The target is a DUF3823 domain-containing protein.

Target sequence: MKKKWIALIGMALIFMTSCVKETIYVEDTLITDADVFYEYTADNFGTIIEGDIFNDGETYINAVQLEVRLYDRRGILIDNEYLWVDTYFNPGGQVSFYFDLPYSNVYDVDIRINRYD

Starting minibinder sequence: NKESNEKLKKILLSILRRISGRRGLPENPEKILRIAINFLRRLKKRSGESKKEKEKKKEKLKKWLKRTLGLSDDEAEELIEILYEEVEKEQ

Computed backbone of the complex, before any changes:
């Protein structure tokens, strides 16, 4: 067996051990900022943000409100926006979003889940 | 850089095609790979996160890649390993 496969098997075992033996956390039933997968394109006229939200939880989700934070090239917050993704999706499902925002000189975009129903 | 992004794009598409095999590529495979790379860049950039927290976030990326690209668990893990190595080179 190649060294890569041994490392992959070891990594999987570590995950299983951590989930079962060390502590009981309930966060796996909730969606978090790590369930938002996105990219952005910015120019002098605006910023387009698009991506997916994955329901890795155990319950149906009716809507998700994202907090979108936009930063300039120095890392200073330009502004933040609170935007809804109004669509239904079951556990294991995902939904796509597209935002066209009127912010120029954006160099970094950070997205967080503000709330969901 | 455009030159660096173009080179990375070619490498990633070649790797994805190898992993996907005869299944073909999904719609917008380049977009999916850019999103994955940016996810890993953000993961590397954030300080104050434990190794356990970072591994949990990588597991989220793996699940998303499996669904979006139609990959097996092993294929998604291999892809993340390759992408993470490329992100680590950006020091």
């Amino acid at each position: 067996m190649k060294k890569k496969w041994i490392a992959l098997i070891g990594m999987a075992l570590i995950f299983m051990t951590s989930c079962v033996k060390e502590t009981i956390y309930v966060e796996d039933t909730l969606i978090t900022d790590a369930d938002v997968f996105y990219e952005y394109t910015a120019d002098n006229f605006g910023t387009i943000i698009e991506g997916d939200i994955f329901n890795d939880g155990e319950t149906y989700i009716n809507a998700v409100q994202l907090e979108v934070r936009l930063y300039d090239r120095r890392g200073i917050l330009i502004d933040n926006e609170y935007l809804w993704v109004d669509t239904y999706f079951n556990p294991g499902g995902q939904v796509s979003f597209y935002f066209d925002l009127p912010y120029s000189n954006v160099y970094d975009v950070d997205i967080r889940i503000n709330r969901y129903d | 850089n455009k030159e660096s992004n173009e080179k990375l794009k070619k490498i990633l598409l070649s790797i994805l095609r190898r992993i996907s095999g005869r299944r073909g590529l999904p719609e917008n495979p380049e977009k999916i790979l850019r999103i994955a790379i940016n996810f890993l860049r953000r993961l590397k950039k954030r300080s104050g996160e434990s190794k356990k927290e970072k591994e949990k976030k990588k597991e989220k990326l793996k699940k998303w890649l499996k669904r979006t690209l139609g990959l097996s668990d092993d294929e998604a893990e291999e892809l993340i390993e390759i992408l993470y190595e490329e992100v680590e080179k950006e020091q």

All the structures and binding effects described here come from computational prediction, and none has been measured.

Let's talk about K60Y. It is predicted to hurt binding badly. In the starting design, K60 on the binder's third helix lies against target A34 and D35 and forms salt bridges with target D35 and D56. With tyrosine there, the binder cannot be placed reliably on the target. The likely trouble is that a bulky, neutral ring replaces a positive charge between aspartates. We keep the start as our working design.

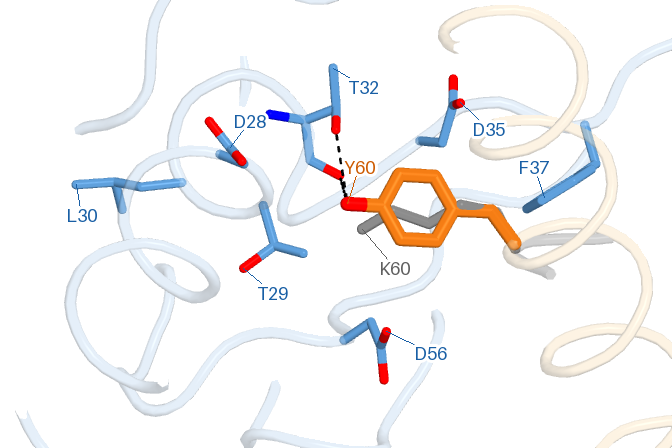
K60Y is shown near target D35, F37 and D56, with the old side chain gray, the new one orange and target residues blue. Only one of the repeated predictions is pictured each time, with dashes for its possible hydrogen bonds; the description keeps to bonds found in a majority of the models.

Against the working design, the I35L+L61A+E77R variant ties on predicted affinity. On helix 2, leucine covers target F37, Y38 and E39 just as I35 does, and on helix 3, alanine still reaches target F37. Position 77, on helix 4, has no lasting contact either way. Binder W64 adds packing against target D52 and F54, but with no net benefit, we leave these substitutions behind.

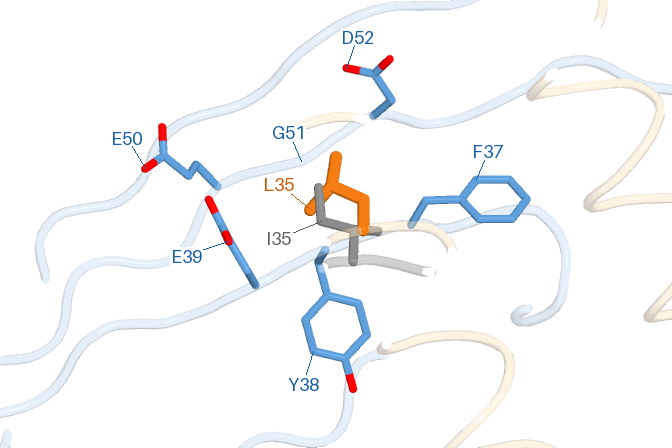
I35L is shown with target F37, Y38 and E39.

What the N38W+K57R+K63R variant does to predicted binding is reduce it sharply. Beforehand, N38 on helix 2 only grazes target E39, while on helix 3, K57 rests on target A34 and K63 meets target F54 and D56. The variant has no dependable binding geometry. Since both arginines preserve charge, I suspect the large tryptophan, but its effect is not isolated.

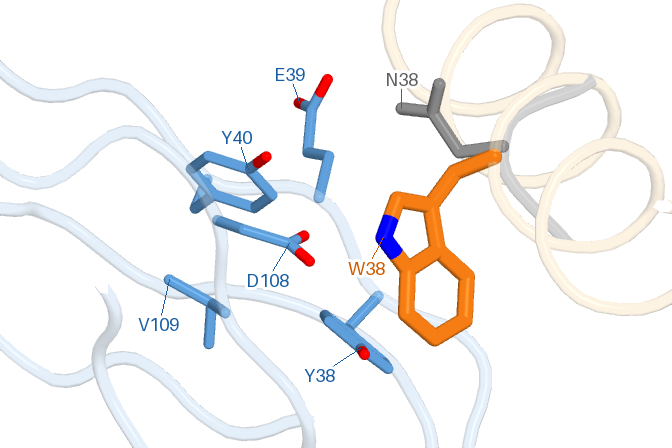
N38W is shown near target Y38, E39 and Y40, with the variant overlaid on the earlier design's pose.

Consider L61M. Relative to the working design, the computed affinity is neither raised nor lowered. Methionine sits against target F37 as leucine does, and binder T68 picks up a hydrogen bond to target Q94. One pliable hydrophobic side chain seems to serve as well as another here, so L61 stays.

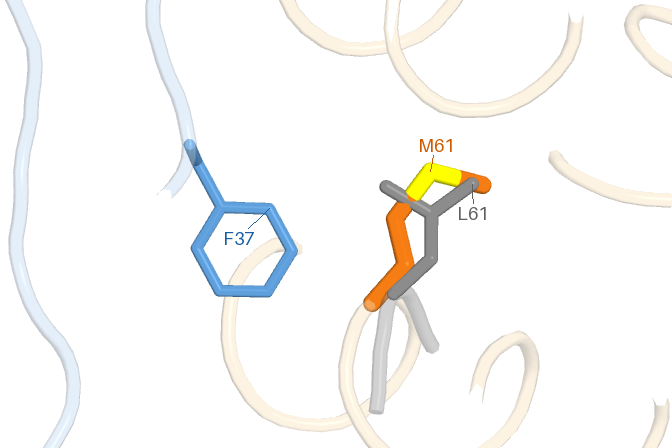
L61M is shown beside target F37.

With K60H, the binder is predicted to hold the target less tightly. Histidine fits against target A34, D35 and D56, but offers the aspartates hydrogen bonds where lysine makes salt bridges. Because histidine is mostly neutral, this suggests that the acidic patch needs a real positive charge as well as a donor.

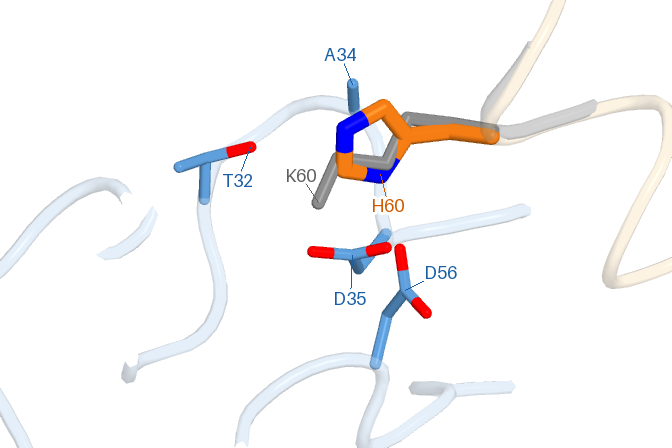
K60H is shown with target A34, D35 and D56, the old binder superposed on the new pose.

Let's talk about W64Y. It helps predicted binding a great deal. W64, on helix 3, lies against target F37 and donates a hydrogen bond to target D52. Tyrosine does both and also packs against D52. Along helix 2, binder R34 settles onto target E39, N38 hydrogen-bonds to the backbone of target Y38, and R42 gains a salt bridge to target D108, while K63 on helix 3 comes off target F54. My inference is that the smaller ring lets the whole binder seat better. This variant becomes the working design.

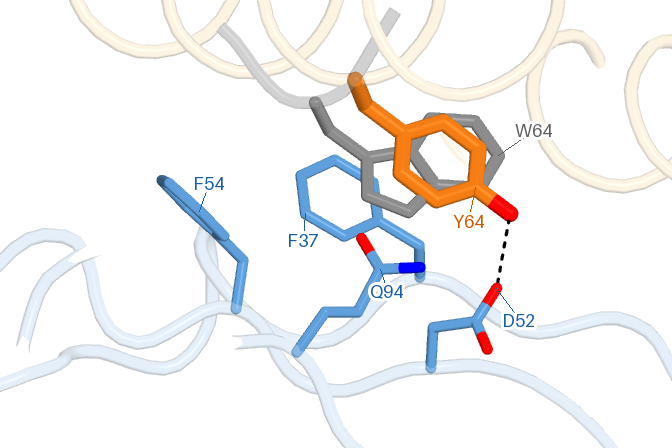
W64Y is shown among target F37, D52, F54 and Q94.

Against the new working design, the R42K variant ties on modelled affinity. From helix 2, either side chain forms salt bridges with target D108 and D110 and a hydrogen bond to the backbone of target V109. Lysine gives up arginine's contact with target Y38 at no evident cost, so charge is probably what counts. We stay with R42.

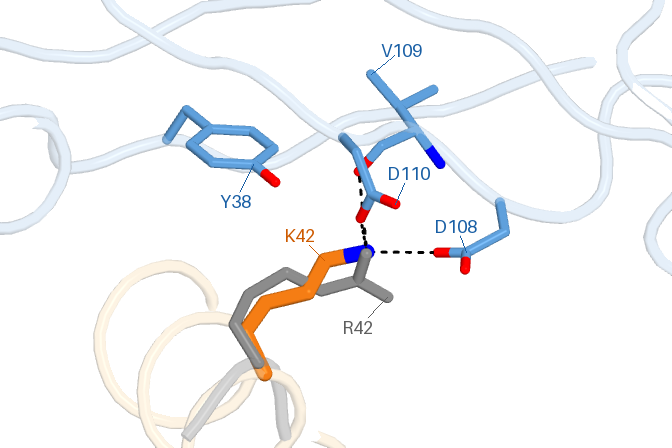
R42K is shown with target Y38, D108, V109 and D110.

What the K63L variant does to predicted binding is weaken it. K63 reaches from helix 3 to form a salt bridge with target D56, whereas leucine finds no stable partner. A hydrocarbon side chain has little to offer a carboxylate, and the missing ion pair plausibly explains the loss.

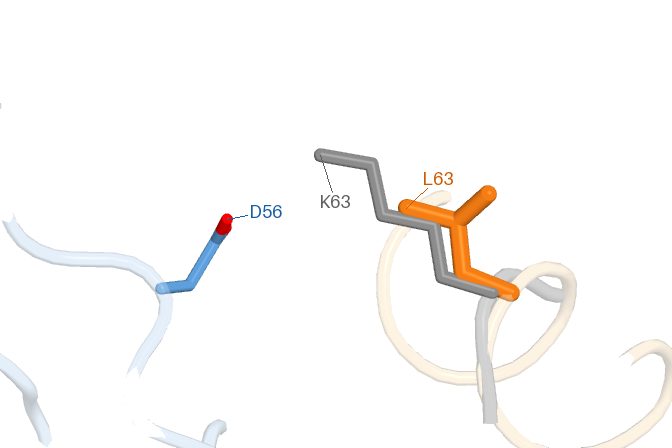
K63L is shown near target D56.

Consider R67Y. Relative to the working design, the expected affinity is lowered. R67, on helix 3, lies on target F54 and hydrogen-bonds to target Q94. Tyrosine touches both but loses that bond, along with the charge. Packing alone appears to be a poor replacement for arginine's polar tip.

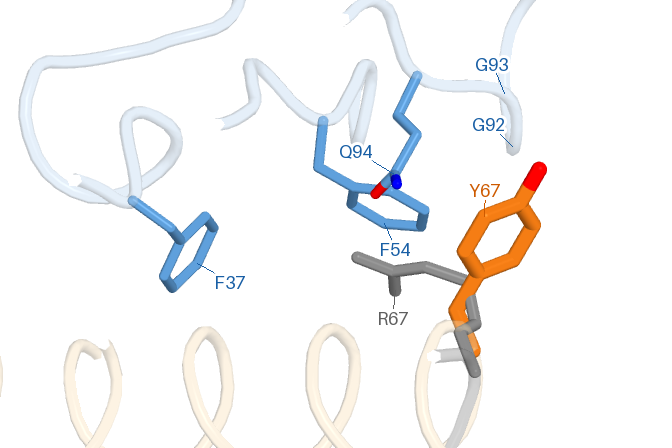
R67Y is shown with target F54, G92 and Q94.

With F39Y+T68K+E85N, the binder is predicted to bind about as tightly as before. On helix 2, Y39 retains phenylalanine's contacts with target A34 and F37 and adds a hydrogen bond to the A34 backbone. On helix 3, T68 only brushes target Q94, while K68 pairs with target D52. Position 85 on helix 4 remains without a regular partner. The binder also shifts on the target, and the contacts don't explain why the new bonds bring no gain. The working design is unchanged.

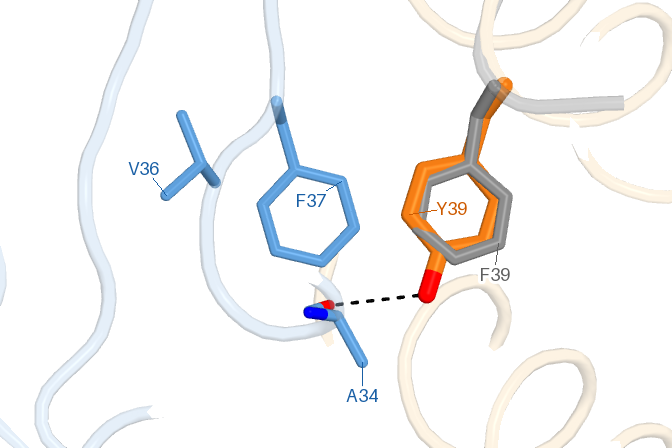
F39Y is shown with target A34, V36 and F37.

Let's talk about N38D+R46H+Y64L. It severely hurts predicted binding, leaving no trustworthy pose. In the working design, N38 bonds to the backbone of target Y38, loop residue R46 has no consistent contact, and Y64 engages target F37 and D52. Leucine cannot donate tyrosine's hydrogen bond, and aspartate brings negative charge toward an acidic surface. Either could be damaging, but we cannot divide the blame.

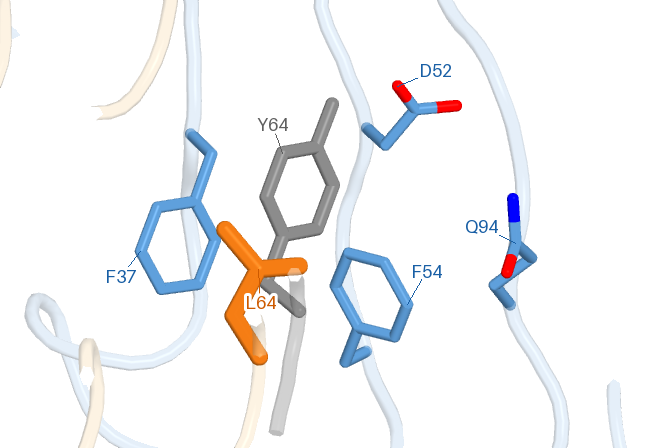
Y64L is shown among target F37, D52, F54 and Q94.

Against the working design, the K31H variant comes out even in computed affinity. K31, on helix 2, lies along target E50 and forms a salt bridge with it. Histidine loses the bridge but touches both E50 and target E39, hydrogen-bonding to the latter. That exchange seems to balance, and we retain lysine.

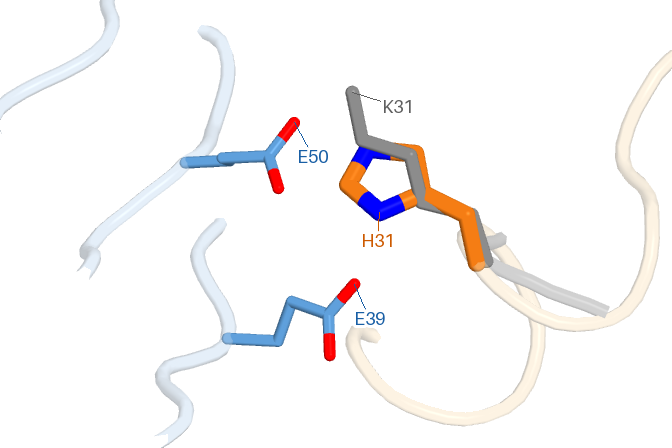
K31H is shown with target E39 and E50, the old binder superposed on the new pose.

What the L61F variant does to modelled binding is reduce it greatly. Phenylalanine still contacts target F37, but over on helix 2, binder K31 leaves target E50 for D52. As methionine is tolerated at 61, and so is alanine in combination, a broad, rigid ring may disturb how the helices sit. The local contact alone doesn't account for so large a loss.

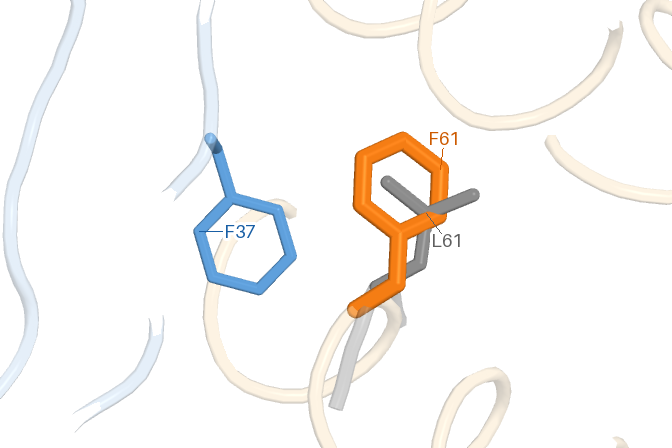
L61F is shown beside target F37.

Consider I35T+K60L+R67Y. Predicted affinity falls far below that of the working design, and no convincing complex emerges. Threonine puts a smaller, polar group where I35 covers target F37, Y38 and E39. Leucine removes the charge facing target D35 and D56, and tyrosine replaces the arginine bonded to target Q94. R67Y is unfavorable alone, as are the other replacements of K60, so several penalties probably add up.

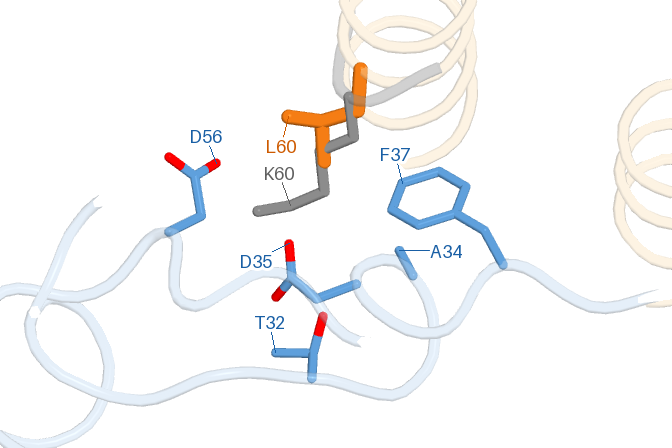
K60L is shown near target A34, D35 and D56, with the variant overlaid on the earlier design's pose.

With R34H+I35E+K57H, the binder is expected to bind much less tightly. H34 makes a hydrogen bond to target E39 in place of arginine's salt bridge, while H57 keeps the contact with target A34. E35 still touches target F37 and Y38 but puts its carboxylate close to target D52. Elsewhere, binder K31 moves from target E50 to D52, and R42 loses target D108 while bonding to the backbone of target D33 and V36. Charge repulsion and lost ion pairs are a reasonable explanation, though no single substitution is isolated.

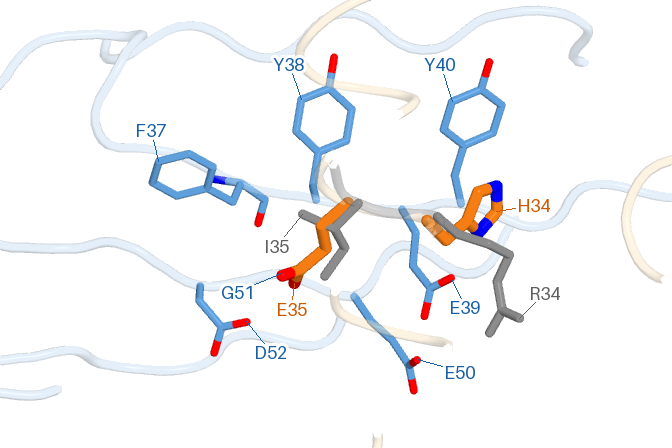
I35E and R34H are shown with target F37, Y38, E39 and D52.

Let's talk about K31E+F39I+T68I. It is predicted to damage binding heavily, and the binder's placement becomes uncertain. K31E reverses the charge facing target E50, F39I removes the ring lying on target A34 and F37, and T68I alters a glancing contact with target Q94. The charge reversal is a natural suspect, although poorer packing could contribute.

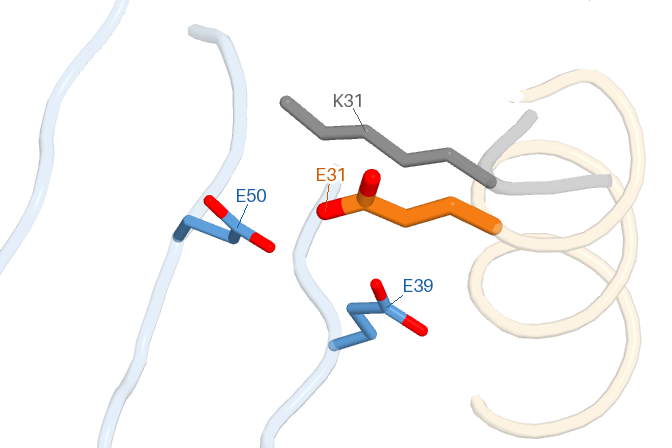
K31E is shown near target E39 and E50.

Against the working design, the F39Y+R42K+L83G variant wins on predicted affinity. Y39 again adds a hydrogen bond to the backbone of target A34 while staying against A34 and F37. K42 keeps the links to target D108, D110 and V109 but lets go of target Y38. Position 83, on helix 4, has no persistent target contact before or after. The new hydrogen bond is an appealing explanation, yet F39Y ties in an earlier combination and R42K ties alone, so the credit belongs to the set. All three join W64Y in the working design.

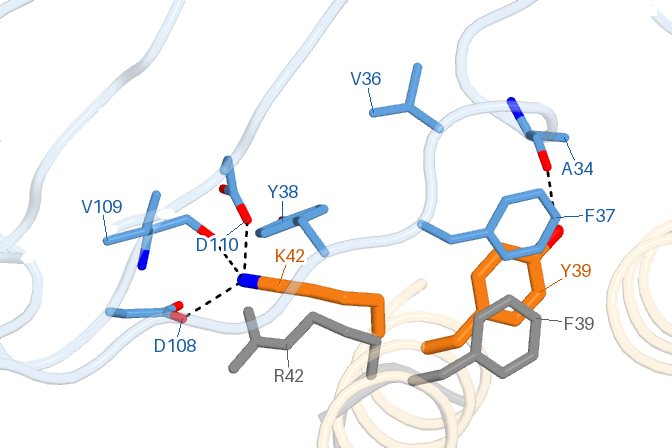
R42K and F39Y are shown with target A34, F37, Y38, D108 and D110.

What the K31V variant does to computed binding, relative to this updated design, is reduce it. Valine loses lysine's packing and salt bridge with target E50 and scarcely reaches target E39. Unlike histidine, it offers no hydrogen bond in return, which suggests that this position needs both reach and polarity.

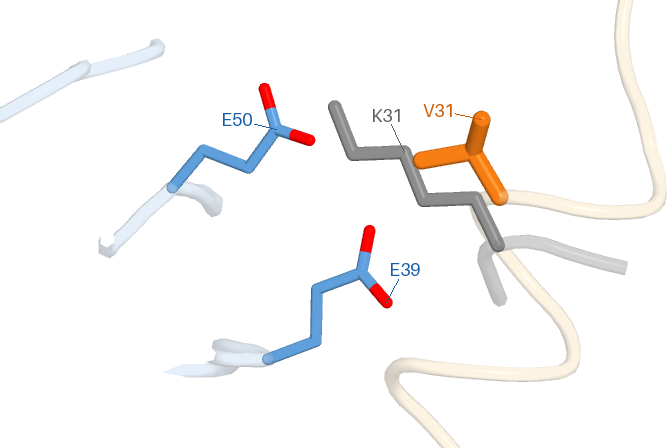
K31V is shown near target E39 and E50.

Consider T68K on its own. The predicted affinity is essentially that of the working design. Lysine trades threonine's faint contact with target Q94 for a salt bridge with target D52. That aspartate already accepts a hydrogen bond from binder Y64, and the cost of desolvating and ordering a lysine may cancel the added attraction. We keep T68.

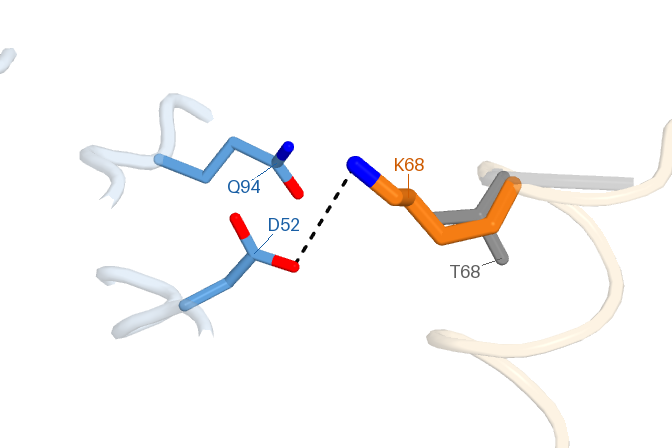
T68K is shown with target D52 and Q94.

The best design overall is therefore F39Y+R42K+W64Y+L83G, which is predicted to bind far better than the start.

Final sequence: NKESNEKLKKILLSILRRISGRRGLPENPEKILRIAINYLRKLKKRSGESKKEKEKKKEKLKKYLKRTLGLSDDEAEELIEIGYEEVEKEQ

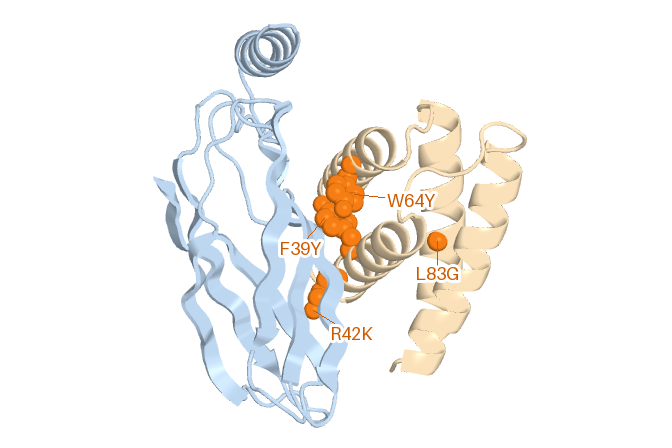
The final complex is shown with the target pale blue, the binder pale orange and side chains that differ from the start as orange spheres.

For this target, the predictions favor a compact hydrophobic center surrounded by positive charge, presented by binder helices 2 and 3. Binder positions 35, 39, 61 and 64 gather around target F37. Isoleucine suits 35, with leucine tolerated in combination, and 61 does best with a nonaromatic hydrophobic residue. The clearest single gain is tyrosine at 64, which packs while hydrogen-bonding to target D52. Tyrosine at 39 plays a similar double role at target A34, though its benefit is never isolated.

Around that center, the models favor lysine at binder 60 and 63 for the target's D35 and D56 patch, either lysine or arginine at 42 for target D108 and D110, and arginine at 67 over target F54. Binder 31 accepts lysine or histidine near target E50, while R34 pairs with target E39 and N38 bonds to the backbone of target Y38.

The predictions argue against neutralizing binder 60, 63 or 67, shortening 31 to valine, or putting phenylalanine at 61. Acidic residues at 31, 35 and 38 also look unfavorable, although each appears only alongside other substitutions. An extra salt bridge, as at 68, need not improve predicted binding, so the safer course is to preserve the existing charge pairs and refine the fit around target F37.